# Designing a minibinder for a TetR-type regulator domain

The target was the transcriptional regulator TetR C-terminal Proteobacteria type domain-containing protein from Hypericibacter adhaerens.

Target: MPFKEAVVDYLCEASRFILSPRHVALLRVLIGEAWRAPGMVRAFDDACAGRGKSVLARWLTQEAAAGRLDLDDPRQAAGMLFGMVIGEPHHRMLIGEGRPPSRSAIETRVRKAVDIFLQGAQRR

Starting binder: FSVLFESYVEFLVALFKVVIDYIKKIPETKRSPELKKILEDNKSFIDKILKYGDGDVDIDEDELDQAQDVLLELLRAFFKSM

Here is the predicted structure of the unmutated complex.
């Protein structure tokens, strides 16, 4: 279980940065204006592509190599888990529907996402 | 903790570099006064951010907040001037 708690802690901390008002304000400008500067969008995507998920992907790769998880594509799995945690709250903040979630709400969501993920990824 | 902080700093620095490169493609005579003011007011801080990863440059949590704020100003001014 140290692995599960490490993943939970990581995703909670990632949520703190990504769901912060400052980060969402940056992303809202880029999403709203991206059509006017396509080269900047591509460079932004390149800068984002592996950075926020590389630690999680590394951990999942190690667990799969050790036989503790049944994952044929650990990088893709990391992206899917990240999406479960971030996707909906991120979207709501971008359209102005929600406030930044509380620390408690983040942890509850993260734990549910990790539980769903591990239940699906555990070796049978 | 510090690994995720560093990963996010690297993301912001990369985005900063892209934005600055785009602004510098605008001839100086065509840059808006607002964009020029932001660049001038934050010159030393921007120079520090652009040197991140070259060695002895370090960024703390207050500077991370500042980087996000400056970057937002630059983005807004850049797109407003287009």

All structures and outcomes here were predicted by computer, not measured in a laboratory.

## 1. D65P and R76H

Of the starting binder and the D65P/R76H mutant, neither was predicted to bind better. Proline still packed against target R22 but gave up the aspartate's salt bridge, and position 76 only grazed target V29 either way. That bridge therefore seemed dispensable. The starting binder remained the current lead.

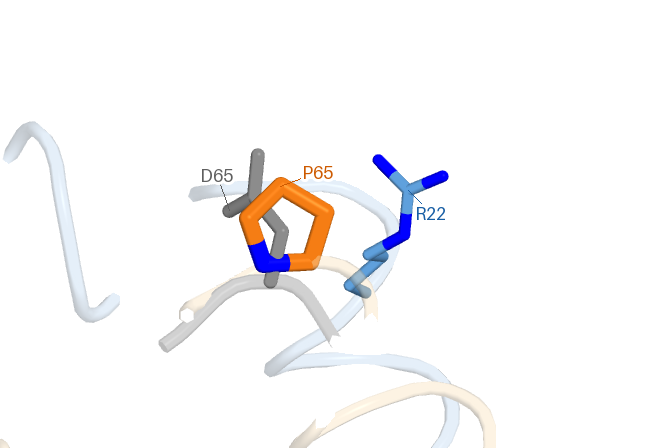
D65P beside target R22, with the old side chain gray, the new one orange and target residues blue. Dashes in these pictures mark polar contacts in a single prediction; a bond that most other predictions lack is treated as absent in the text.

## 2. L71A and L72F

In the L71A/L72F mutant, the predicted interaction was weakened. Binder F72 added target V29 to its contacts with A25 and L26, while A71 still touched target L26. However, binder Q68 lost L26, and binder F1 and F5 lost target E13 and F17. Resizing the leucines may have shifted the helices, and the pair was dropped.

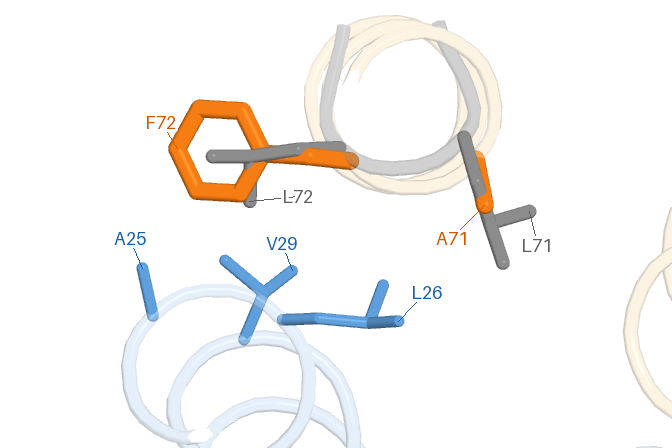
L72F and L71A near target A25, L26 and V29.

## 3. L15D and L75E

L15D with L75E was expected to leave binding as it was. Binder D15 packed against target F44, which leucine had only brushed, while E75 kept target L30 but lost M40. Acids usually suit such nonpolar surroundings poorly, but new contacts from binder V18 and V19 to F44 may have compensated. The current lead stayed.

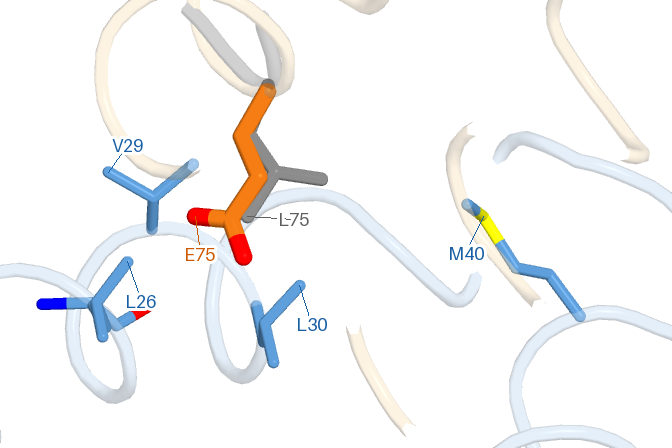
L75E near target L26, V29, L30 and M40.

## 4. F5D, D65S and F79Q

With F5D, D65S and F79Q, predicted binding fell far below the current lead's. Previously, binder F5 had packed on target F17, D65 had paired with target R22, and F79 had covered target V29, E33, A37 and M40. The rejected mutant could not be placed reliably, so its contacts were unknown. Losing the aromatic rings was a plausible cause.

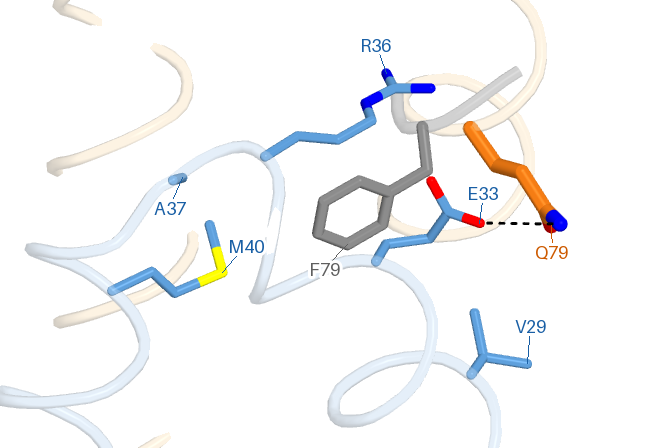
F79Q with target V29, E33, R36, A37 and M40.

## 5. A14Q and L15M

For A14Q with L15M, predicted binding went up. Binder L15 had only brushed target L30 and F44, whereas the longer, flexible methionine packed against both and against A43. Binder Q14 grazed A43, where alanine had made no lasting contact. Better filling of this nonpolar patch was the likely explanation, though neither mutation was tested alone. This mutant became the current lead.

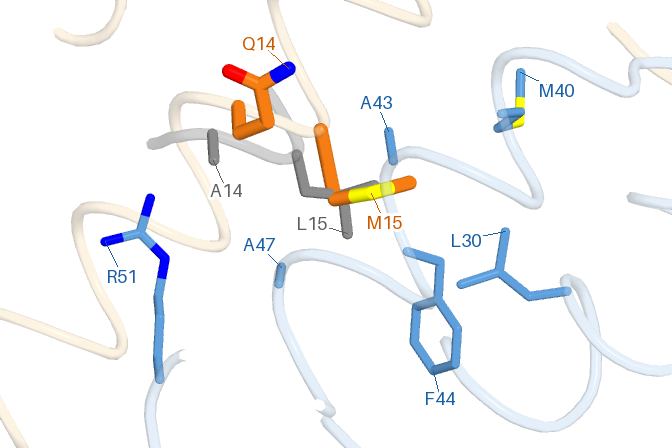
L15M and A14Q near target L30, A43 and F44.

## 6. E61Q, Q68E and L71F

Between the current lead and the E61Q/Q68E/L71F mutant, the better predicted binder was the lead, by far. Position 61 lost its salt bridge to target R16, and position 68 kept target R22 but lost L26. Binder F71 still packed on L26, but binder Y8 lost target F17 and H23, including its hydrogen bond. The added ring may have crowded its neighbors.

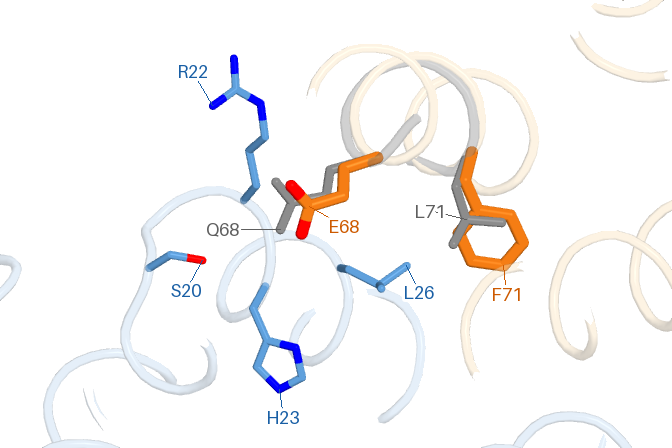
Q68E and L71F near target R22, H23 and L26.

## 7. V18G and F79K

In the V18G/F79K mutant, the modelled interaction was greatly weakened. Binder V18 had packed on target M40 and A43, which glycine hardly reached. Lysine at 79 kept only target E33, losing the ring's nonpolar partners and the backbone hydrogen bond to target R36. An opposite charge beside E33 apparently could not offset the lost packing, and both mutations were discarded.

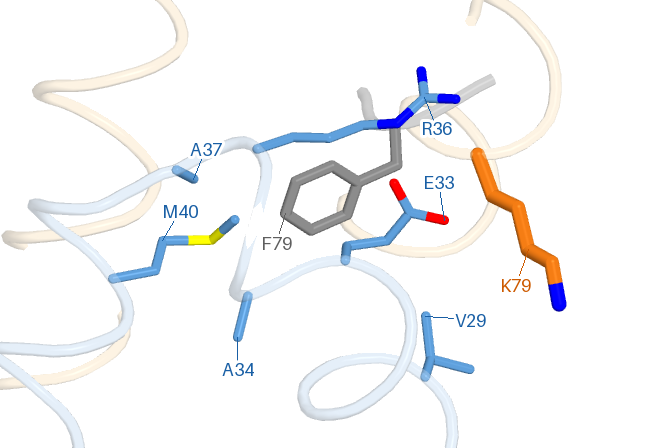
F79K near target V29, E33, R36, A37 and M40.

## 8. L71V and R76F

L71V with R76F was expected to weaken binding. Binder V71 kept target L26, and F76 packed on target V29, which arginine had only skimmed. Elsewhere, binder F11, V19 and E61 lost target F44, M40 and R16, respectively. Valine is shorter than leucine and less suited to helices, which may have mattered. The current lead was retained.

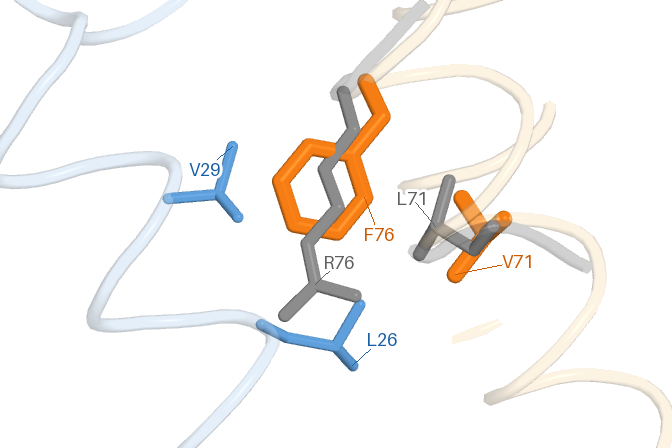
L71V and R76F beside target L26 and V29.

## 9. F79N and M82L

Once F79N and M82L were introduced, expected binding dropped sharply relative to the current lead. Binder L82 packed on target R36 as methionine had. Binder N79 kept target E33 and the backbone hydrogen bond to R36, but lost V29, A37 and M40. This pointed to the ring's nonpolar packing as the important feature. Neither mutation was kept.

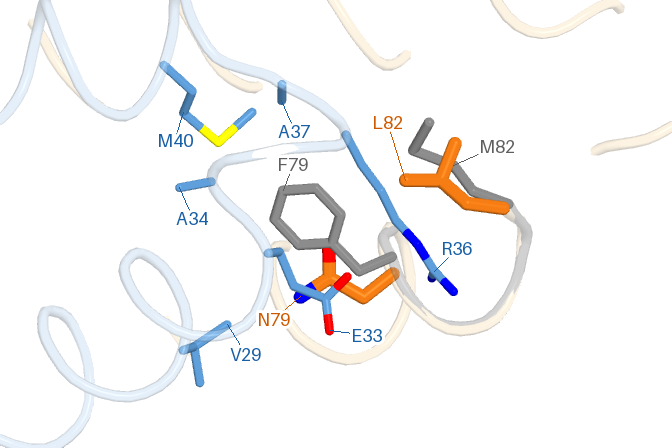
F79N and M82L near target V29, E33, R36, A37 and M40.

## 10. M15R and D65E

For M15R with D65E, predicted binding went down steeply. Binder E65 preserved the salt bridge to target R22, whereas R15 kept target F44 but lost L30 and A43. A bulky cation probably fitted this patch badly. Charge alone was an insufficient explanation, since aspartate had been tolerated here in mutant 3. The current lead stood.

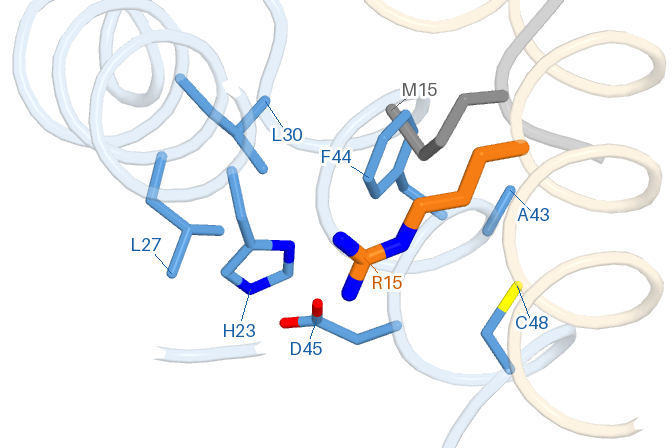
M15R among target L30, A43, F44 and their neighbors.

## 11. L4A and D65E

Of the current lead and the L4A/D65E mutant, the mutant was the better predicted binder. Alanine retained the leucine's contacts with target Y10, E13 and A14, and binder E65 kept the bridge to target R22. Binder V3 and Q14 gained target V55 and A47, so the smaller side chain may have let the first helix settle closer. This mutant became the current lead, and its retention of D65E made M15R the likelier culprit in mutant 10.

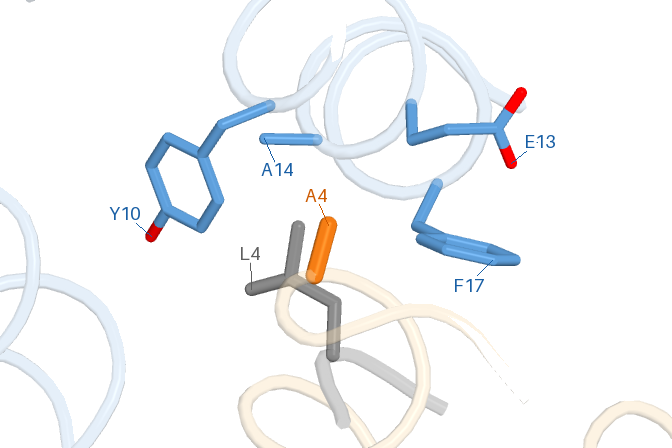
L4A facing target Y10, E13, A14 and F17.

## 12. F1S, S7E and D58E

In the F1S/S7E/D58E mutant, the predicted interaction was strengthened. Binder positions 1 and 58 made no stable contact before or after. Binder S7 had just skimmed target R51, but glutamate packed on target Y10, S54 and V55 and hydrogen-bonded to Y10 and the V55 backbone. Its reach probably outweighed the loss of binder E10's salt bridge to R51. All three mutations entered the current lead.

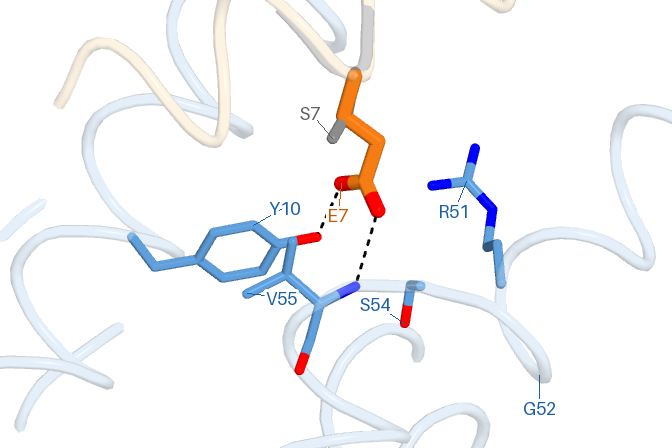
S7E near target Y10, R51, S54 and V55.

## 13. D21G, Y22K and F78Y

D21G, Y22K and F78Y together were expected to leave binding unchanged. Binder position 21 stayed clear of the target, and Y78 packed on target M40 as phenylalanine had. Binder K22 kept M40 but lost the tyrosine's packing on target A37 and G39 and its hydrogen bonds to the target backbone. Those contacts thus appeared expendable, and the current lead was unchanged.

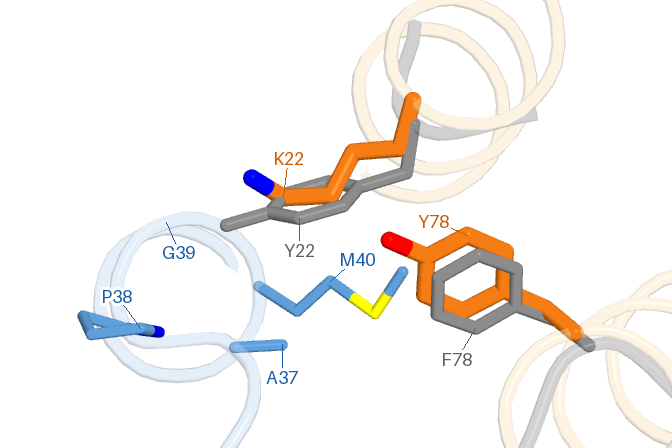
Y22K and F78Y near target A37, P38, G39 and M40.

## 14. V3F and Y8F

With V3F and Y8F, binding was expected to decrease relative to the current lead. Binder F3 kept target V55 and added W59. Binder F8 still packed on target F17 and H23 but, lacking a hydroxyl, could not hydrogen-bond to H23. That bond may have been worth more than the extra packing, although the ring at 3 could also have been unfavorable. The pair was rejected.

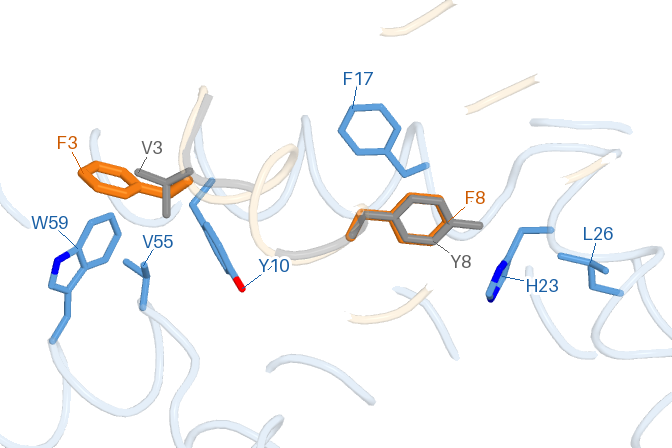
Y8F and V3F near target F17, H23, V55 and W59.

## 15. F11Y, L71W and L75Y

For F11Y, L71W and L75Y together, predicted binding went far down. Binder W71 reached beyond target L26 to L30 and F44, and Y75 spread onto target V29, E33 and F44. Yet binder Y11 traded target H23, F44 and A47 for C48, while binder M15 and V18 lost target L30 and M40. The larger rings seemed to displace existing packing, and none was kept.

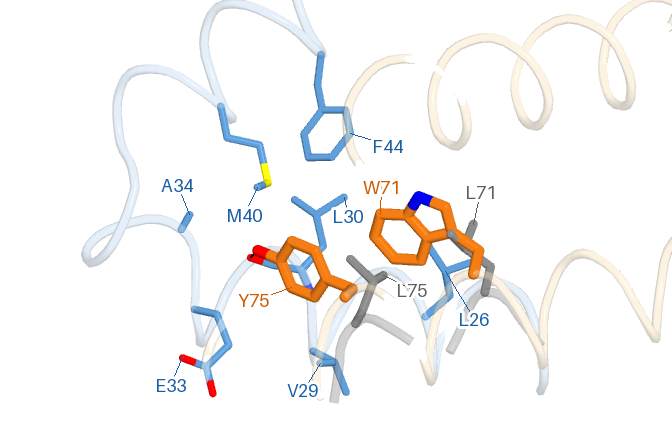
L75Y and L71W near target L26, V29, L30, M40 and F44.

## 16. F5M, E7S and F11Y

Against the F5M/E7S/F11Y mutant, the current lead was predicted to be the better binder. Binder M5 kept target F17, but serine at 7 gave up the hydrogen bonds to target Y10 and V55. Binder Y11 held target H23 but again exchanged F44 and A47 for C48. Both the shortened side chain and the added hydroxyl plausibly contributed.

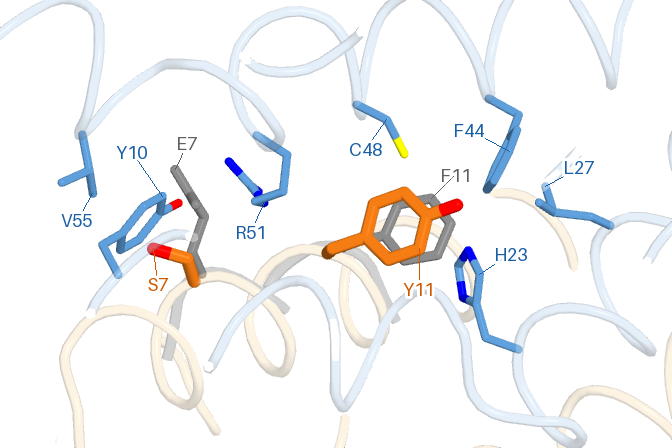
F11Y and E7S near target Y10, H23, F44, C48 and V55.

## 17. F11P, Y22K and F79I

In the F11P/Y22K/F79I mutant, the computed interaction was weakened. Binder P11, a likely helix breaker, lost target H23 and F44 and scarcely met A47. Binder I79 kept only target E33 and A34, and K22 only target M40. Because Y22K had been tolerated in mutant 13, the lost phenylalanines were the likelier causes. The current lead stayed.

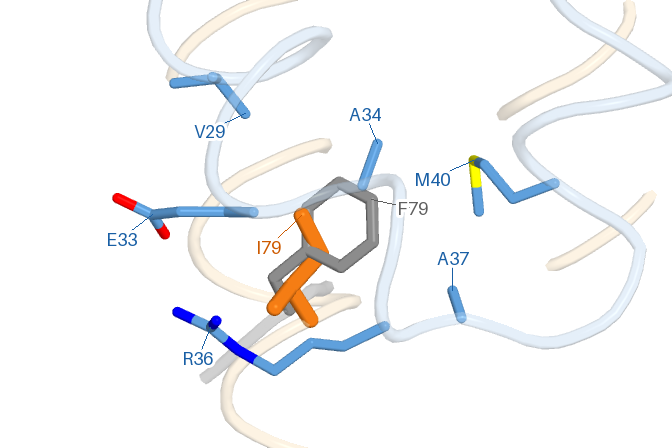
F79I near target V29, E33, A34, R36, A37 and M40.

## What the target wants from a binder

The best design was mutant 12, carrying F1S, L4A, S7E, A14Q, L15M, D58E and D65E. It was predicted to bind far better than the starting binder, with a confidently modelled interface.

Final binder: SSVAFEEYVEFLVQMFKVVIDYIKKIPETKRSPELKKILEDNKSFIDKILKYGDGDVEIDEDELEQAQDVLLELLRAFFKSM

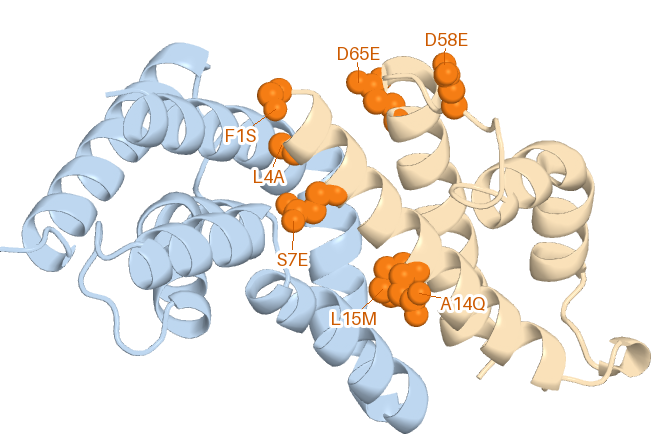
The final complex, with the target pale blue, the binder pale orange and side chains that differ from the start as orange spheres.

Although mutations were always tested in groups, the predictions favored a consistent arrangement. On the binder's first helix, they preferred a small residue at 4, glutamate at 7 reaching target Y10 and V55, and tyrosine at 8 bonding to target H23. Phenylalanine at 11 and methionine at 15 suited the patch around target F44, with valine at 18 against target M40. On the third helix, they favored leucines at 71 and 72 against target L26, and phenylalanine at 79 across target V29 to M40.

Binder positions 22 and 65 were more forgiving, and 75 tolerated glutamate in one combination. The predictions argued against replacing F11 or F79, resizing L71, placing arginine at 15, or adding bulky rings that gained contacts at their neighbors' expense.